The target is a YCII-related domain-containing protein.

Target sequence: MYIVSLTYHRPLEEVDNHHAEHIAWLKQYFQEGIFIASGRKNPRTGGVILVKSIERARLDSILAQDPFTAVAHYEVTEVALTSASAGFEALTSV

Starting minibinder sequence: DSPEERYVKRQIDIVAERIAKVRRAYEEAKREGASEGVLNKLMRRRDFLRRIAGRLVPILYDLQ

Structure prediction before any mutation:
């Protein structure tokens, strides 16, 4: 799977103006079964998206569509989770 | 989700759909060679809708 970390480089007011479009983009890729989970960082410096193992070029194309490209930098980490606690076993198969 | 959180999420979704409609209108107008004035009106409409959506974000986060 991929861990996509977003870090904002614009003020939160400007980030929030793109938030509705960002949510619509997230919903599209949740509905397609590509995005596993997403959340905001604490403190609110960015967000995280967990993505199923797809070709990296496809991931890059999907991320390029994100309305947050105007306000954030993206870091992509590919990881294979090999252990999980009880109730979270599905994380090892994505 | 509380009833209040669900309501605010729905308003954000509605505004997002309105922004998408404006984006499609902008793309069509640009493809048809519309004037700079027509394109600027559409961009200002988009920017206005973005600000409305942006005001809903802190309200949503306070409910979560």
């Amino acid at each position: 799977m991929y861990i996509v970390s977003l870090t904002y480089h614009r003020p939160l007011e400007e980030v929030d103006n793109h938030h509705a479009e960002h949510i619509a983009w997230l919903k599209q890729y949740f509905q397609e079964g590509i995005f596993i989970a997403s959340g905001r960082k604490n403190p609110r410096t960015g967000g995280v998206i967990l993505v199923k193992s797809i070709e990296r070029a496809r991931l890059d194309s999907i991320l390029a569509q994100d309305p947050f490209t105007a306000v954030a930098h993206y870091e992509v980490t590919e990881v294979a989770l090999t252990s999980a606690s009880a109730g979270f076993e599905a994380l090892t198969s994505v | 989700d509380s009833p209040e959180e669900r309501y605010v999420k729905r308003q954000i979704d509605i505004v997002a759909e309105r922004i998408a409609k404006v984006r499609r209108a902008y793309e069509e107008a640009k493809r048809e060679g519309a004037s700079e004035g027509v394109l600027n009106k559409l961009m200002r409409r988009r920017d206005f809708l973005r600000r409305i959506a942006g005001r809903l974000v802190p309200i949503l986060y306070d409910l979560q």

Every structure and every change in binding described here is a computed prediction, not a measurement.

The I19->L + V57->T variant and the starting design bind the target about equally: true or false? False; the variant is predicted to bind better, and it becomes the baseline. On the binder's first helix, L19 rests against target E21 as isoleucine did. On the second, T57 keeps valine's contacts with target D16 and H19 and adds a hydrogen bond to H19. Binder R50 stops packing against target E21 but keeps their salt bridge. Threonine offers a hydroxyl in a side chain of valine's size, a plausible source of the gain, though the two replacements cannot be credited separately.

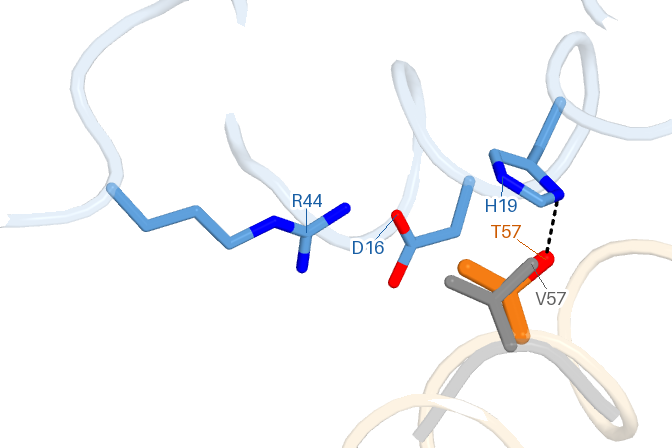
Binder V57->T is shown with target D16, H19 and R44, the old side chain in gray, the new one in orange and the target's residues in blue. Only one of the repeated predictions is pictured each time, with dashes for its possible hydrogen bonds; only those that persist from model to model count as bonds in the text.

Up, down or flat: where does G54->A take binding? Far down, in the prediction. Glycine, on the second helix, only grazes target D16 and N17, whereas alanine presses against both. More contact need not mean a better fit: the added methyl may keep the helix from settling close to the target. G54 stays.

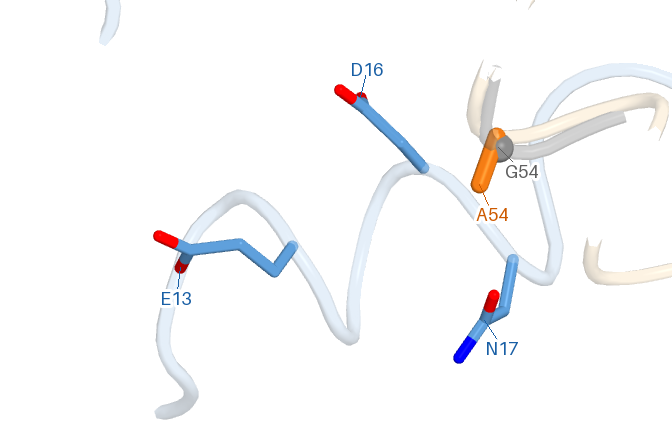
Binder G54->A is shown with target E13, D16 and N17.

Would Q64->D help or hurt the interaction? It is predicted to hurt, so Q64 remains. This residue, in the loop that ends the binder, trades a hydrogen bond to target R40 for a salt bridge. That sounds favorable, and the contacts alone do not explain the loss. Perhaps the shorter, charged side chain pays more to shed water than the pairing returns.

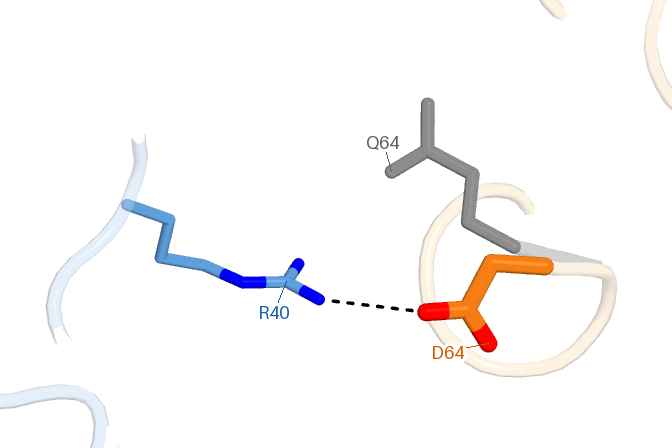
Binder Q64->D is shown with target R40.

Is it true that R50->E + Q64->E binds about as well as the baseline? No; its predicted binding is far worse, and it is set aside. In the baseline, R50 on the second helix lies against target N17 and forms a salt bridge with target E21, while binder Q64 hydrogen-bonds to target R40. The variant cannot be placed reliably, so its contacts are unknown. Repulsion between binder E50 and target E21 is a reasonable suspicion, but the acid at position 64 may contribute too.

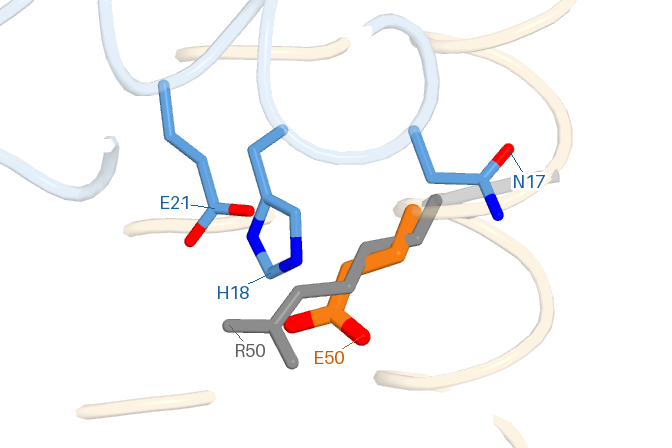
Binder R50->E is shown with target N17, H18 and E21, with the variant laid onto the baseline's pose.

Does binding go up, go down or stay flat with Y61->R? The computed binding drops sharply, and the baseline holds. Y61, late in the second helix, hydrogen-bonds to target H19 and lies against target R40 and R44. With arginine there, no trustworthy arrangement of the complex emerges. A positive charge beside two target arginines is probably unwelcome.

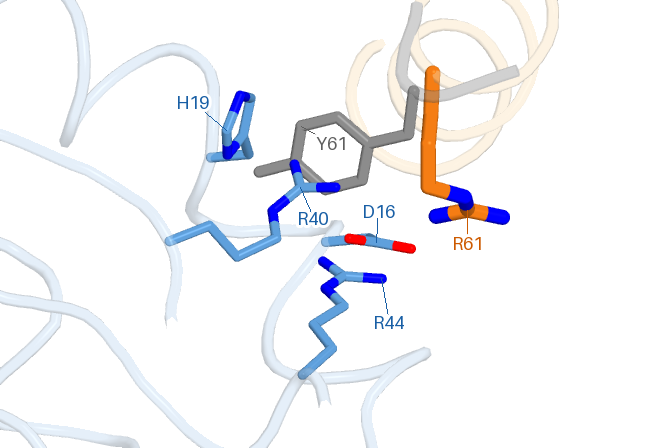
Binder Y61->R is shown with target D16, H19, R40 and R44.

Would L19->F help or hurt? It hurts badly in the prediction, so L19 is kept. Leucine fits against target E21, while the phenylalanine variant has no dependable placement. A spot that accepts both isoleucine and leucine may lack room for a rigid aromatic ring.

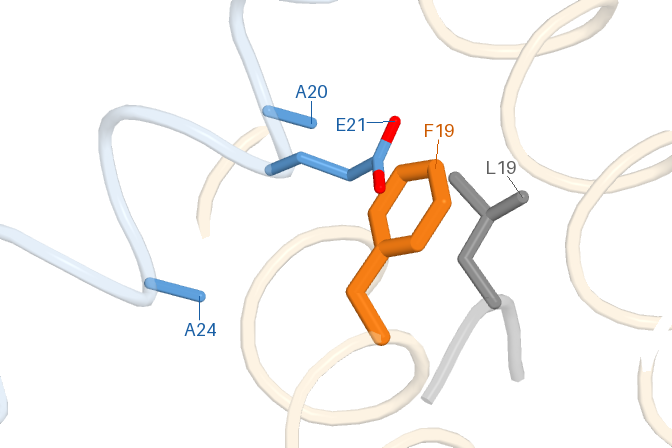
Binder L19->F is shown with target A20, E21 and A24.

D13->E + K21->A leaves binding about where it is: true or false? True, as modelled, and neither replacement is adopted. Both lie on the first helix. Binder D13 forms a salt bridge with target K27, which the longer glutamate hardly touches, and binder position 21 has no lasting target contact as lysine or alanine. That salt bridge seems dispensable, at least in this pairing.

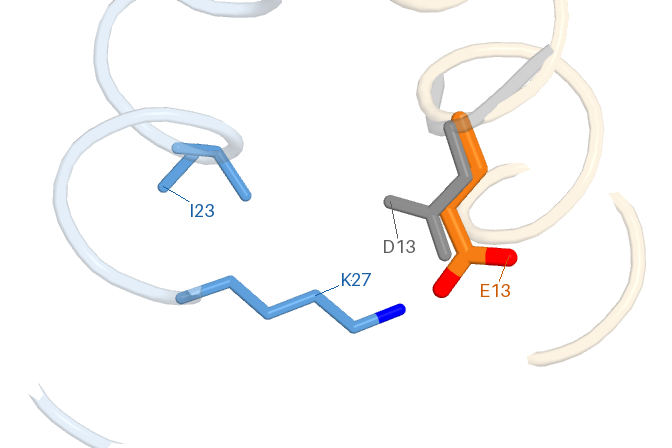
Binder D13->E is shown with target I23 and K27.

Up, down or flat for G54->R + Y61->M? Predicted binding goes far down, and the variant is dropped. Binder R54 only brushes target N17, where glycine brushed D16 as well. Binder M61 lies against target H19 and R44, without tyrosine's hydrogen bond or its contact with R40. The whole binder shifts: its I12 and A16 leave target A20, and its D13 loses target K27, while its A16 now meets target I23 and its R50 packs against target E21. Given the result with alanine, bulk at position 54 is a likely cause, though this pair does not isolate it.

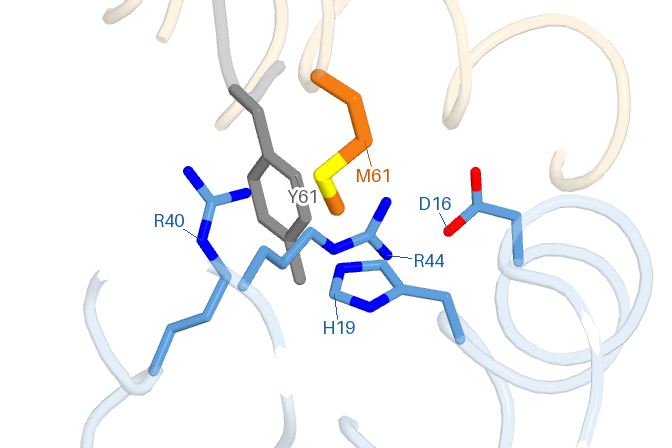
Binder Y61->M is shown with target D16, H19, R40 and R44.

Does L19->I + Y61->L help or hurt the interaction? Neither, really, according to the prediction, so the baseline stands. Binder I19 still meets target E21. Binder L61 keeps the packing against target R40 and R44 but cannot hydrogen-bond to target H19, and binder T57 moves its own hydrogen bond from H19 to the backbone of target D16. This suggests that packing matters more at position 61 than tyrosine's hydroxyl does.

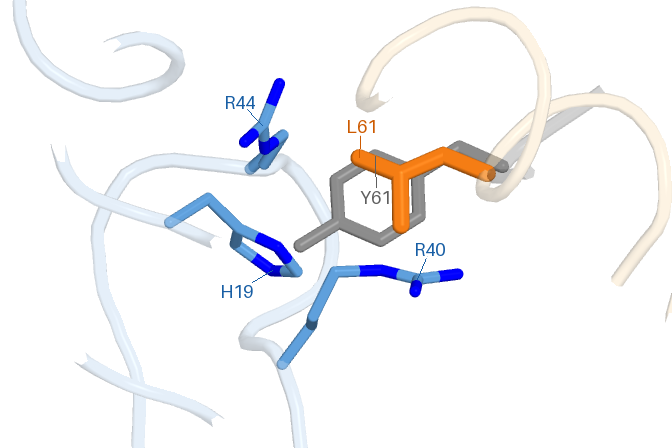
Binder Y61->L is shown with target H19, R40 and R44.

R50->L + Y61->E and the baseline bind about equally: true or false? False; the variant is expected to bind far worse and is discarded. Its position on the target is too uncertain to read contacts from. Leucine cannot reproduce the salt bridge from binder R50 to target E21, and glutamate replaces the broad ring that lay against target R40 and R44. Either could be costly, and an acid near those arginines does not rescue the pair.

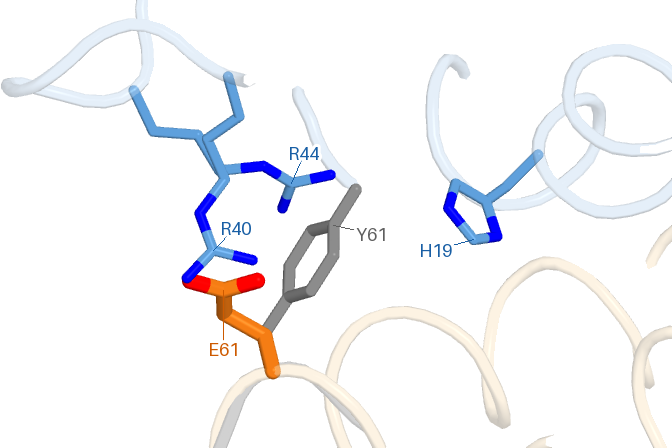
Binder Y61->E is shown with target H19, R40 and R44, with the variant laid onto the baseline's pose.

Does A53->G send binding up or down, or leave it flat? Up, in the prediction, making this variant the new baseline. On the second helix, alanine skims target D16, N17 and A20, whereas glycine skims only D16. Meanwhile V15, on the binder's first helix, comes to rest against target A20. Glycine usually costs a helix some stability, but removing a methyl here may let the binder sit more snugly.

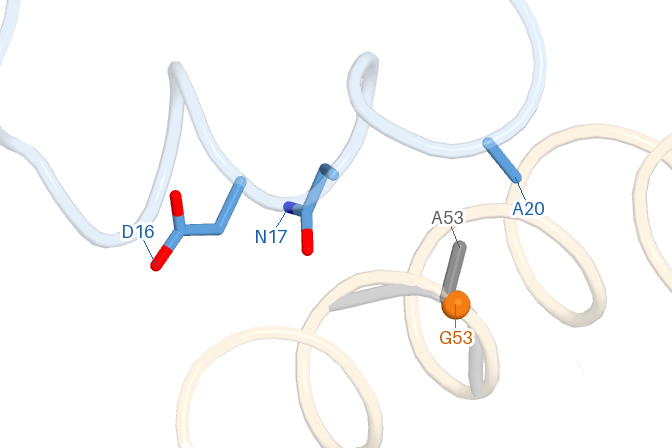
Binder A53->G is shown with target D16, N17 and A20.

Would A16->F help or hurt? It is predicted to hurt greatly, so alanine stays. Binder A16, on the first helix, sits against target A20, one small side chain facing another. With phenylalanine, no reliable binding geometry is found, probably because the ring cannot fit so narrow a gap.

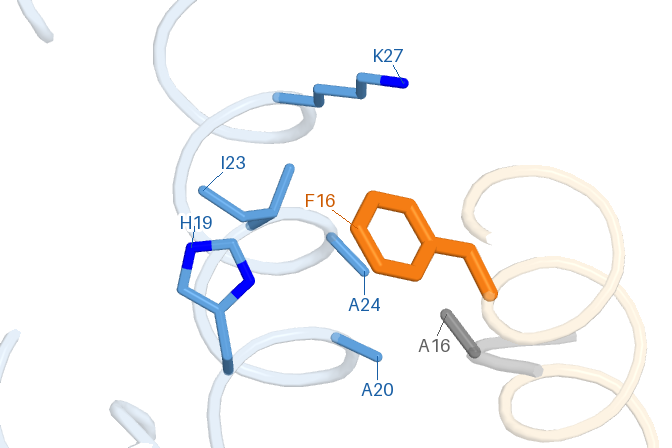
Binder A16->F is shown with target H19, A20, I23, A24 and K27.

With glycine now at position 53, is it true that G54->A binds about as well as the baseline? No; predicted binding is worse, and G54 is retained. Once more, alanine turns a glancing approach to target D16 and N17 into firm contact. The same replacement losing on two baselines strengthens the inference that this spot suits a residue with no side chain.

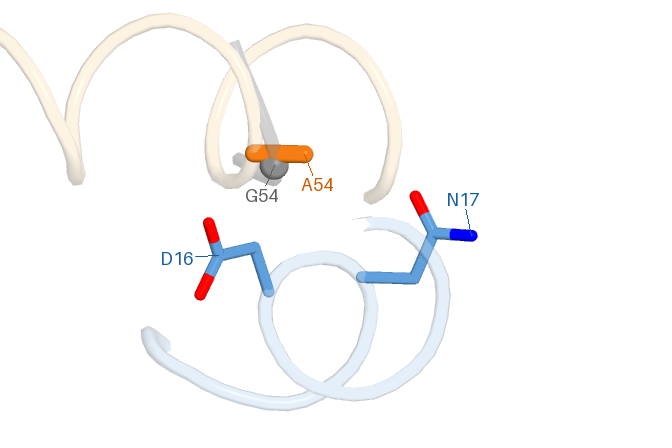
Binder G54->A is shown with target D16 and N17.

Up, down or flat: what does R18->K do to binding? Flat, as computed, and the baseline is unchanged. Neither arginine nor lysine at this first-helix position makes sustained contact with the target, and the charge is preserved, so the interface presumably feels little difference.

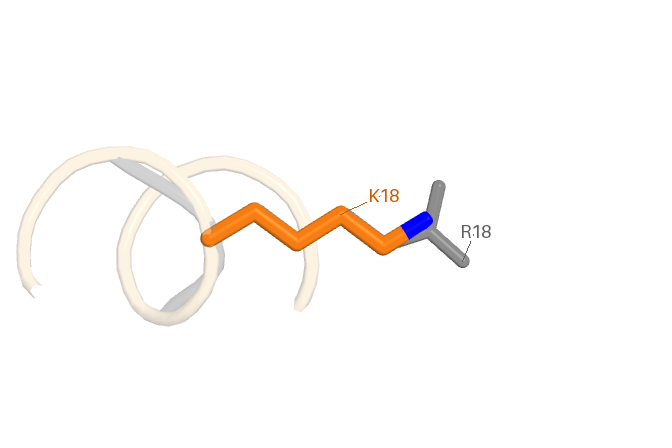
Binder R18->K is shown, with no target residue near enough to draw.

Would P58->R help or hurt the interaction? It is predicted to help, and R58 joins the baseline. Proline, in the second helix, scarcely reaches target D16, but arginine forms a salt bridge with it. The gain comes even though binder V15 loses its contact with target A20. The new charge pair may be responsible, as may the removal of a proline, which interrupts a helix's backbone hydrogen bonds.

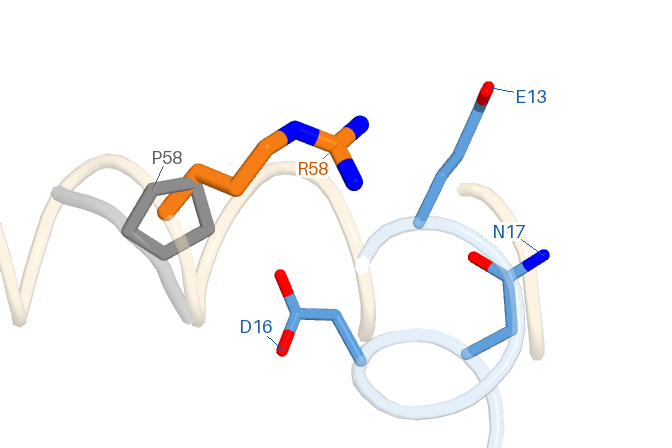
Binder P58->R is shown with target E13, D16 and N17.

Y61->M and the baseline bind about equally: true or false? True in the prediction, and Y61 stays. Methionine gives up the hydrogen bond to target H19 but, like tyrosine, lies against target H19, R40 and R44. This supports packing as the position's main job. It also points toward G54->R as the trouble in the earlier pair, although the baseline has changed since.

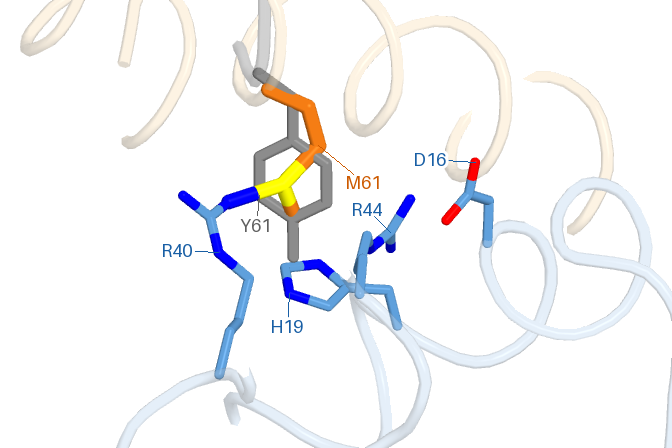
Binder Y61->M is shown with target D16, H19, R40 and R44.

Is binding up, down or flat with R23->A + Y61->S? Down, as predicted, and neither replacement is kept. Binder R23, on the first helix, makes only faint contact with target E21, and alanine makes no steady contact at all. Binder S61 merely grazes target R40, losing tyrosine's packing and hydrogen bond, and binder Q64 loses its hydrogen bond to R40 too. Serine is probably too small for this site, though R23->A may share the responsibility.

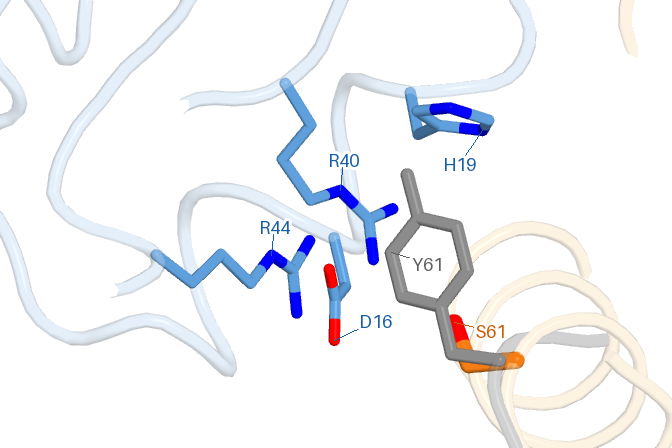
Binder Y61->S is shown with target D16, H19, R40 and R44.

The best design overall carries I19->L + A53->G + V57->T + P58->R. It is predicted to bind far better than the starting design, and its interface is modelled with confidence.

Final sequence: DSPEERYVKRQIDIVAERLAKVRRAYEEAKREGASEGVLNKLMRRRDFLRRIGGRLTRILYDLQ

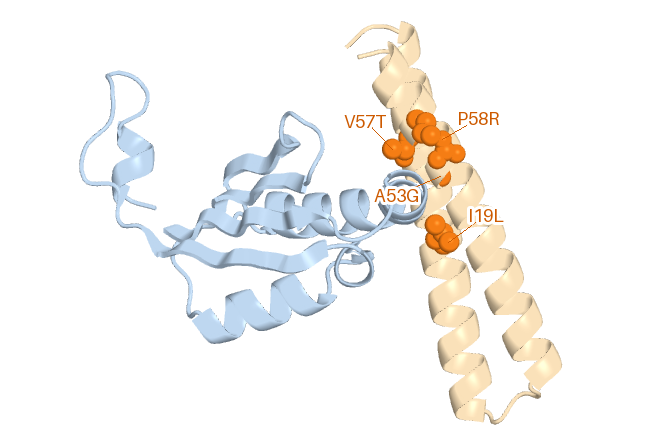
The final complex is shown with the target in pale blue, the binder in pale orange and the side chains that differ from the start as orange spheres.

So what does this target want from a binder? The predictions favor a close approach to the target helix that carries D16, N17 and A20, with small binder residues facing it: alanine at 16 and glycine at 53 and 54. Binder I12 also rests on target A20, and an aliphatic residue at 19, leucine or perhaps equally isoleucine, lies against target E21.

Around that close fit, they favor binder arginines at 50 and 58, paired with target E21 and D16 respectively. Threonine at 57, adopted together with L19, supplies both packing and a hydrogen bond to target H19. Binder position 61 appears to need a sizeable uncharged side chain against target R40 and R44, with methionine, and probably leucine, serving about as well as tyrosine. At 64, glutamine is preferred to aspartate as a partner for target R40. The salt bridge from binder D13 to target K27 is present but seems less important.

The predictions argue against phenylalanine at binder positions 16 and 19, even a methyl at 54, and arginine at 61. With less certainty, since the evidence comes from paired replacements, they also discourage giving up R50 or putting serine or glutamate at 61.